# A minibinder for a Streptomycetaceae NUDIX hydrolase

The target is a NUDIX hydrolase from Streptomycetaceae.

Target sequence: MLYPLPEILTNPPRRRLGHQALVLNSDGAVLLLETTHKNGHTLPGGNAERDELPHLAARRHTETQTGLVLPLRTLLATDYTDTRLLPEAVHFVYWGSRLTRAQETTVARHLPPPHVTGLHWVPEARLPDVMATHQHRRTTQALTALARGAHLPFLLRGIPAE

Starting minibinder: RPIDKLKRKFDEAKARLIANGVSEKEVEELEEEIFLLNDELFGNVGYYTEEIIELPFRFTMNALDIFADALLEEARRRRRRRGRRR

Predicted starting complex, target first:
């Protein structure tokens, strides 16, 4: 017989989770989305659905938005964000890939969903021109981590995720 | 684009704040706050109906009005305090 659990165990404090991918072309430019509803361009990604594993959410959103099928098994950054008006969030930036020419062609031919109005390759030096400040800072830190080889595994119950 | 209405509203607020002595740093901090709020409200793209999509923009525009008014009032208090120090 299962006993009812106290609310502290069934309804703990909540945080929002976001999942993004850093993807580079052969020249090292960053893949960004232009959208109808956000200020500036952003990394591909989105939120997990209920019961969806976080890295699988990153894969699904990246594939839908860009046409790329990427493993997304390691992290380059975690970004704690708060606002005065919303619960805190943690955003995970996964390492995607430096693309092959075939993968660049996949992106070029992809028809994104309606709220994504463009896919852009943006060199690091130009990121502040096209990104909101918080997105630019997050992306720069992910690029720094990549350059230093400072990847962390995304783990599921202590095991590297597949 | 729907985001362009918020951008225009922010640009109007920025001009008014600067004209009333609010520092560029304070305006930059406001800009970051408002567009972070907008970005976070739309964290889960594609799950909103057309009616629900408009709600985040209205919320953010209301937040901008509140935060900008607070900056204007603080700028007025700073000018009054300087005027009393003689």
């Amino acid at each position: 017989m299962l006993y009812p659990l106290p609310e502290i165990l069934t309804n703990p404090p909540r945080r929002r989770l976001g999942h993004q991918a850093l993807v580079l072309n052969s020249d090292g430019a960053v893949l960004l989305l232009e959208t109808t509803h956000k200020n500036g361009h952003t990394l591909p990604g989105g939120n997990a659905e209920r019961d969806e594993l976080p890295h699988l959410a990153a894969r699904r959103h990246t594939e839908t938005q860009t046409g790329l099928v990427l493993p997304l098994r390691t992290l380059l950054a975690t970004d704690y964000t708060d606002t005065r008006l919303l619960p805190e969030a943690v955003h995970f930036v996964y390492w995607g890939s430096r693309l092959t020419r075939a993968q660049e062609t996949t992106v070029a031919r992809h028809l994104p969903p309606p709220h994504v109005t463009g896919l852009h390759w943006v060199p690091e030096a130009r990121l502040p021109d096209v990104m909101a400040t918080h997105q630019h800072r997050r992306t720069t830190q992910a690029l720094t981590a990549l350059a230093r080889g400072a990847h962390l595994p995304f783990l599921l119950r202590g095991i590297p995720a597949e | 684009r729907p985001i362009d209405k918020l951008k225009r509203k922010f640009d109007e607020a920025k001009a008014r704040l600067i004209a009333n002595g609010v520092s560029e740093k304070e305006v930059e901090e406001l800009e970051e706050e408002i567009f972070l709020l907008n970005d976070e409200l739309f964290g889960n793209v594609g799950y909103y109906t057309e009616e629900i999509i408009e709600l985040p923009f209205r919320f953010t525009m209301n937040a901008l009005d509140i935060f900008a008014d607070a900056l204007l009032e603080e700028a007025r208090r700073r000018r009054r305090r300087r005027g009393r120090r003689r």

Every structure and binding effect here is a model's prediction, and experiments might tell a different story.

## The binder's first two helices

We begin with Lys7Arg and Leu37Val, and this candidate ranks about level with the starting design, which remains the current lead. In the first helix, arginine keeps lysine's hydrogen bond to the target's Asn39. In the second, the shorter valine leaves the target's Leu85 and Leu86 and rests against Thr83, trading one contact for another.

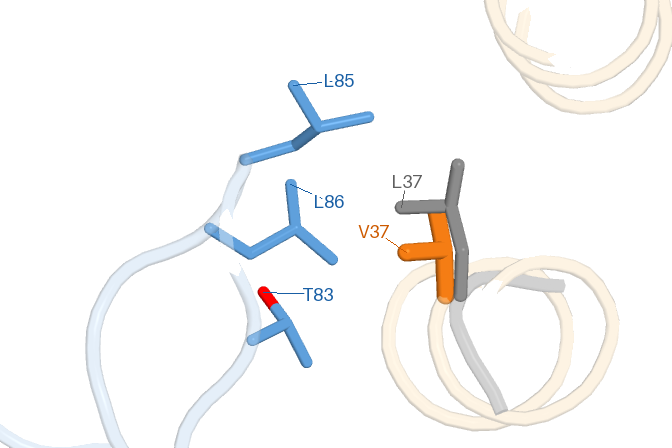
Leu37Val near the target's Thr83, Leu85 and Leu86, with the old side chain gray, the new one orange and target residues blue. Dashes in these pictures mark polar contacts in a single prediction; the description keeps to bonds found in a majority of the models.

Next come Phe35Lys and Glu40Ala, which together rank worse. Lys35 still touches the target's Asn39 and adds Ala132, but Ala40 gives up a salt bridge to the target's Arg16 and a hydrogen bond to His91, leaving a backbone hydrogen bond to Arg16. Losing the charge pair is a plausible cause, though we cannot separate the two mutations.

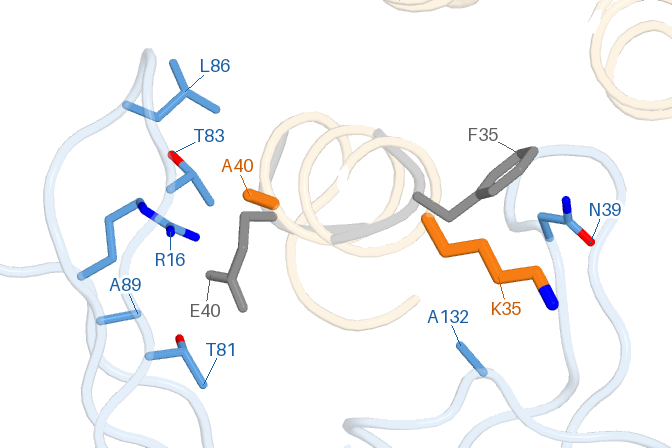
Glu40Ala and Phe35Lys, with target residues including Arg16, Asn39 and Ala132.

## The second helix and the loop beyond it

Tyr48Pro is predicted to stabilize the complex, and it becomes the current lead. The loop tyrosine has no consistent partner, whereas proline lies against the target's His115. A backbone hydrogen bond also joins the binder's Gly43 to the target's Asn47. Proline restricts backbone motion, so it may help set the loop's shape.

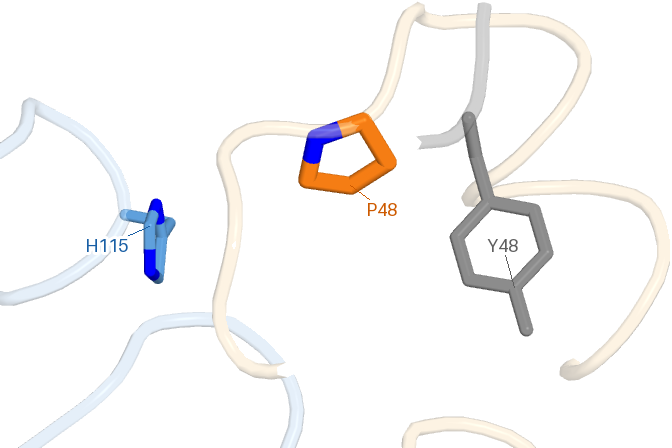
Tyr48Pro beside the target's His115.

Leu36Ile leaves the ranking essentially unchanged, so we keep leucine. In the second helix, leucine spans the target's Thr81, Thr83 and His134, while isoleucine, branching closer to the backbone, reaches only His134. The narrower contact seems to be tolerated.

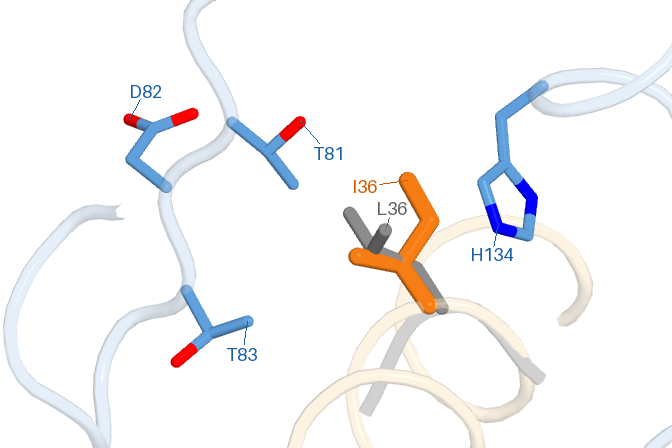
Leu36Ile with the target's Thr81, Asp82, Thr83 and His134.

With Phe42Tyr and Gly43Asp, both late in the second helix, we expect a stronger binder, and the pair enters the current lead. Tyr42 keeps phenylalanine's contact with the target's His37 and adds Lys38. Where glycine offers only a backbone bond, Asp43 hydrogen-bonds to the target's His91 and Gln135 and forms a salt bridge with Arg138. An acid suits these polar, basic surroundings, but either mutation could contribute.

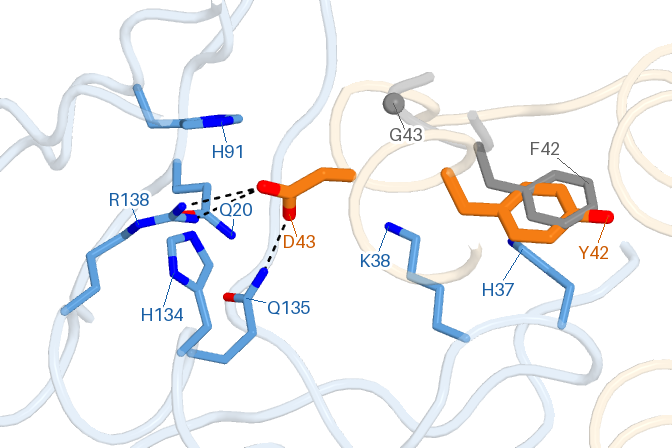
Gly43Asp and Phe42Tyr among target residues including His37, Lys38, His91, Gln135 and Arg138.

Tyr42Asp ranks far worse than the current lead. Aspartate still touches the target's His37 but loses Lys38, and the binder's Pro2 and Ile3 each lose a contact with the target's Thr36. A small carboxylate is probably a poor substitute for a broad ring, even with a lysine nearby.

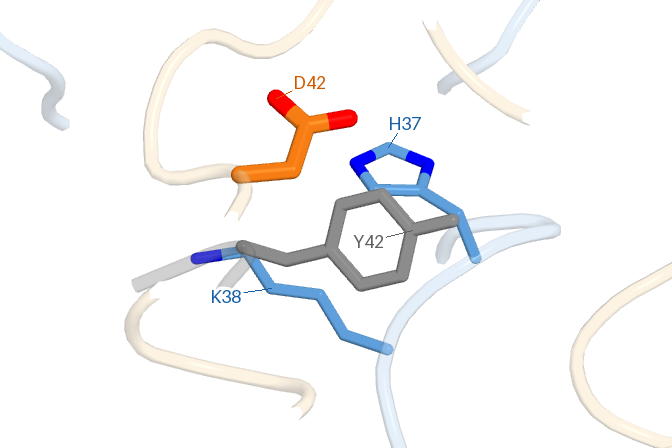
Tyr42Asp next to the target's His37 and Lys38.

For Glu50Val, the prediction is a much weaker binder. This loop glutamate hydrogen-bonds to the target's His115, and valine finds no lasting contact. The binder's Tyr47 also leaves the target's Pro114, suggesting that the glutamate helps hold the whole loop in place.

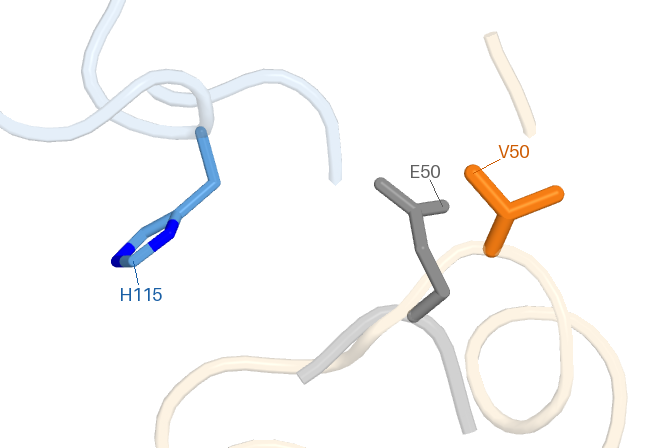
Glu50Val near the target's His115.

Asn38Arg with Glu40Gln ranks far worse, and the model cannot place this candidate reliably, so its contacts are unknown. In the current lead, Asn38 hydrogen-bonds to the backbone of the target's His37, and Glu40 pairs with Arg16. Added bulk and positive charge could disturb the first interaction, and neutral glutamine cannot form the salt bridge. We cannot say which matters more.

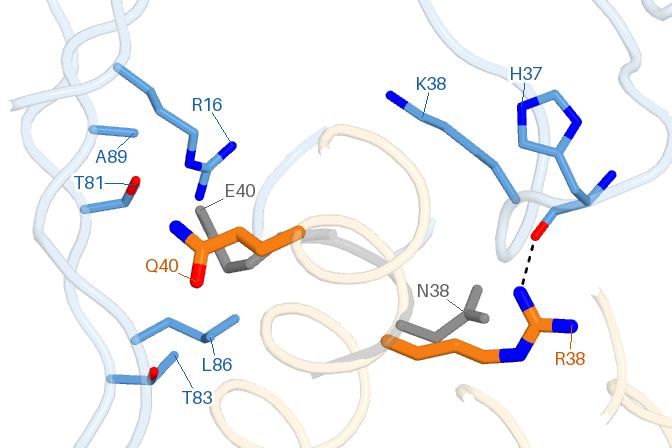
Glu40Gln and Asn38Arg, with target residues including Arg16, His37 and Thr81.

Asn44Leu ranks better and gives us a new current lead. At the end of the second helix, asparagine makes a backbone hydrogen bond with the target's Asn47. Leucine instead nestles against the target's Arg16 and Leu86, and the binder's Tyr47 gains a hydrogen bond to the target's His61. Arginine has a hydrocarbon stem, so together with Leu86 it likely offers a good nonpolar seat.

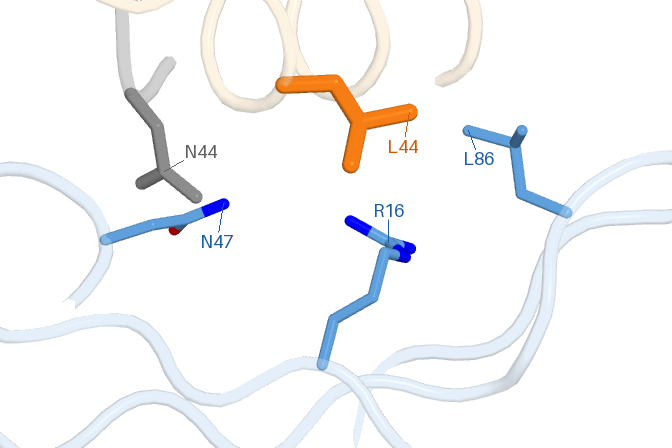
Asn44Leu with the target's Arg16, Asn47 and Leu86, the old binder overlaid on the new pose.

## Aromatic contacts and the third helix

Tyr42Phe is predicted to destabilize the complex. The ring stays against the target's His37 but loses Lys38, and the binder's Asp39 drops its hydrogen bond to the backbone of the target's Asn39. The hydroxyl may help the ring settle along this loop, and we keep tyrosine.

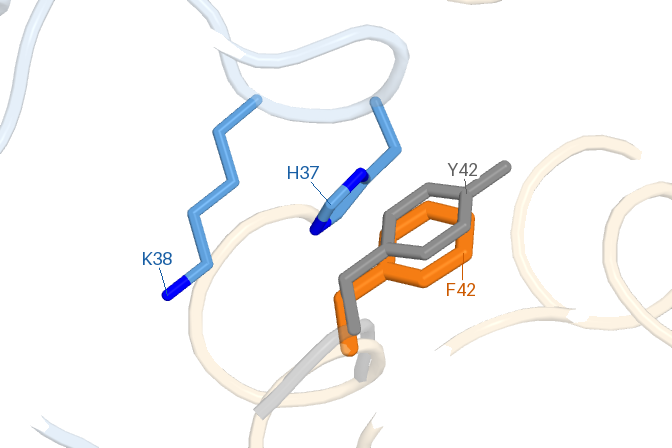
Tyr42Phe against the target's His37 and Lys38.

Ala70Glu makes no appreciable difference to the ranking and is not carried forward. Alanine in the third helix has no regular partner, while glutamate forms a salt bridge with the target's Arg84. Water may compete for these charges, leaving little net benefit.

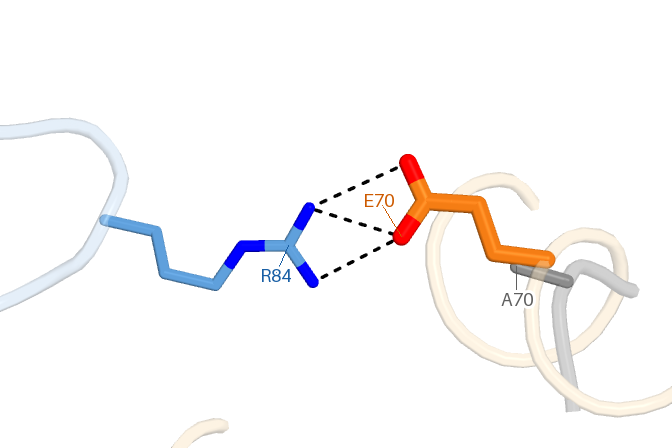
Ala70Glu and the target's Arg84.

The Tyr47Met candidate is expected to be a weaker binder. The loop tyrosine hydrogen-bonds to the target's His61 and Gln65 and also lies against Thr64 and Pro113. Methionine touches only Gln65 and Val116, and both hydrogen bonds disappear. This site appears to suit a flat ring with a polar tip.

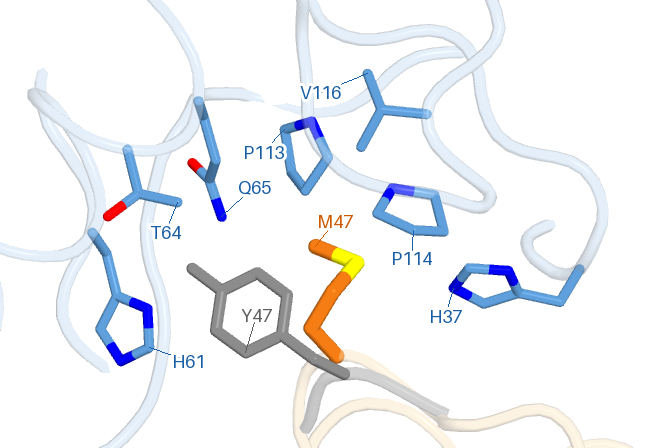
Tyr47Met among target residues including His61, Thr64, Gln65, Pro113 and Val116.

Leu41Phe also ranks worse. Both side chains touch the target's Leu86 from the second helix, and no contact is lost elsewhere, so the contacts do not explain the result.

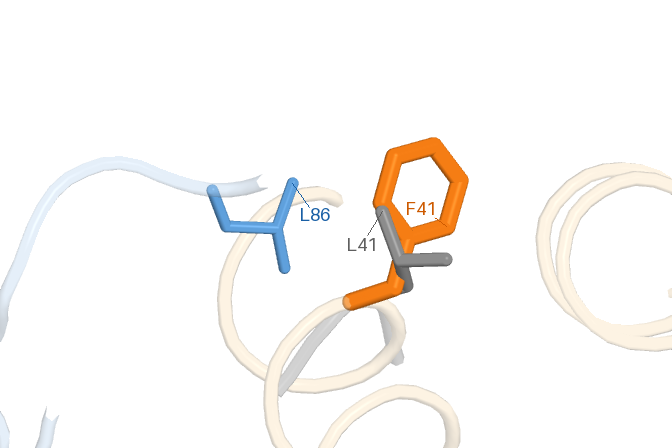
Leu41Phe beside the target's Leu86.

Ile53Glu, in the third helix, is predicted to destabilize the complex severely. Isoleucine touches the target's His37 and His115, whereas glutamate holds on to neither. The binder's Tyr42, Leu44 and Tyr47 each lose a contact too, so this nonpolar side chain probably supports much of the surrounding fit.

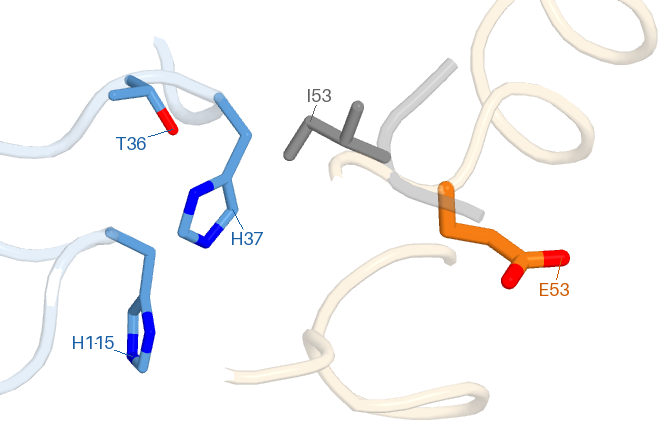
Ile53Glu with the target's Thr36, His37 and His115.

## Around the target's Thr36–Asn39 loop

Combining Leu36Ile with Tyr42Phe gives a candidate that ranks about even with the current lead, which stays. Ile36 again keeps only the target's His134, but this time Phe42 touches both His37 and Lys38. So the hydroxyl is not indispensable, and what counts may be how well the ring covers both residues.

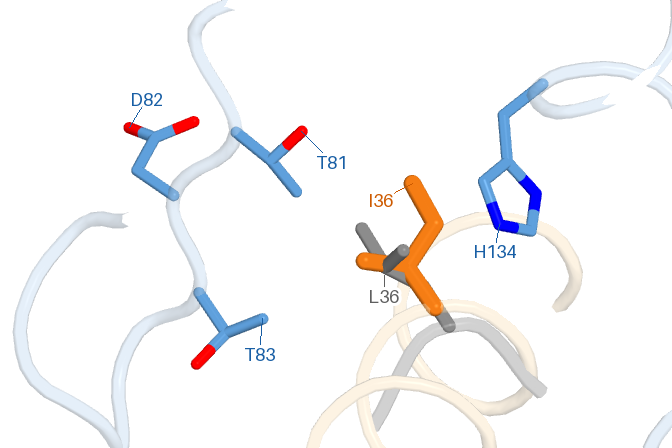
Leu36Ile near the target's Thr81, Asp82, Thr83 and His134.

From Ile3Glu, we expect weaker binding. At the start of the first helix, isoleucine lies along the target's Thr36 through Asn39. Glutamate keeps the backbone hydrogen bond to Thr36 but loses Lys38 and Asn39, and it brings a negative charge close to the target's Glu34. Repulsion and poorer packing probably both contribute.

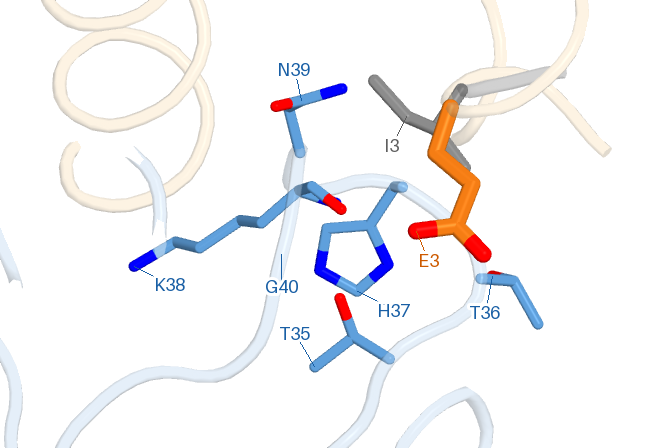
Ile3Glu alongside the target's Thr35 through Gly40.

Lys7Arg together with Tyr42Phe ranks worse. Arginine hydrogen-bonds to the target's Asn39, which lysine only grazes, but Phe42 loses the target's Lys38. The result resembles Tyr42Phe alone, suggesting that the added bond does not make up the difference.

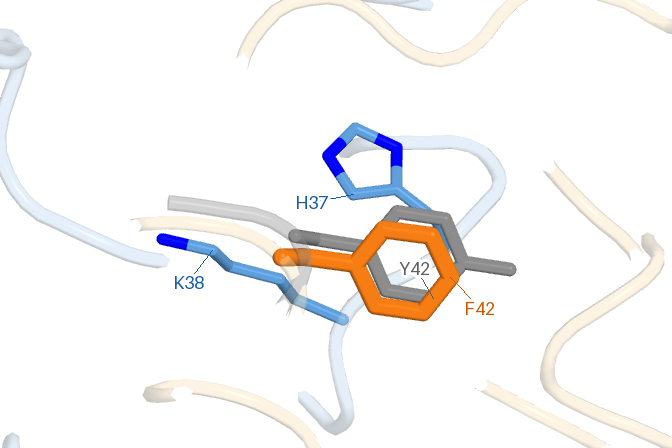
Tyr42Phe with the target's His37 and Lys38.

## The interface as a whole

The best design carries Phe42Tyr, Gly43Asp, Asn44Leu and Tyr48Pro. It ranks far better than the start, and its interface is predicted with confidence.

Final sequence: RPIDKLKRKFDEAKARLIANGVSEKEVEELEEEIFLLNDELYDLVGYPTEEIIELPFRFTMNALDIFADALLEEARRRRRRRGRRR

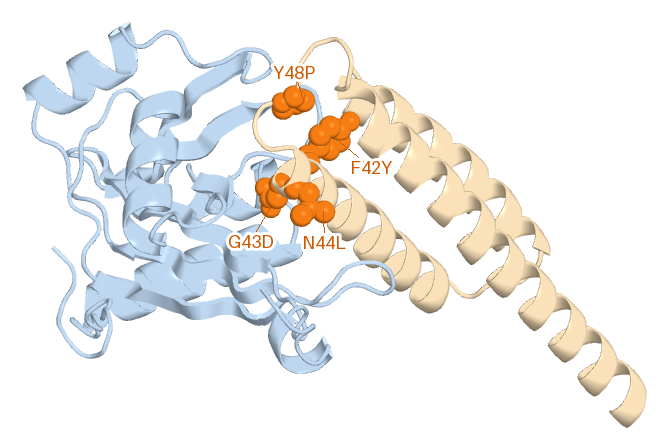
The final complex, with the target pale blue, the binder pale orange and side chains that differ from the start as orange spheres.

The predictions favor a binder that wraps the target's Thr36–Asn39 loop with nonpolar and aromatic side chains: isoleucine at binder positions 3 and 53, and a ring at 42, preferably tyrosine, that covers both His37 and Lys38. They favor leucine at 41 and 44 against the target's Leu86, with Leu44 also meeting Arg16.

In the binder's loop, they favor Tyr47 for the target's His61 and Gln65, Glu50 for His115, and proline at 48, perhaps for its shape, since its His115 contact does not persist. Acids also look well placed at binder position 40, facing the target's Arg16, and at 43, which pairs with Lys38 in the final model, although neither position is tested alone.

The predictions argue against acids at binder positions 3, 42 and 53, against phenylalanine at 41, and against trading the hydrogen-bonding side chains at 47 and 50 for nonpolar ones. Position 36 tolerates isoleucine, and an extra salt bridge from position 70 brings no clear predicted gain.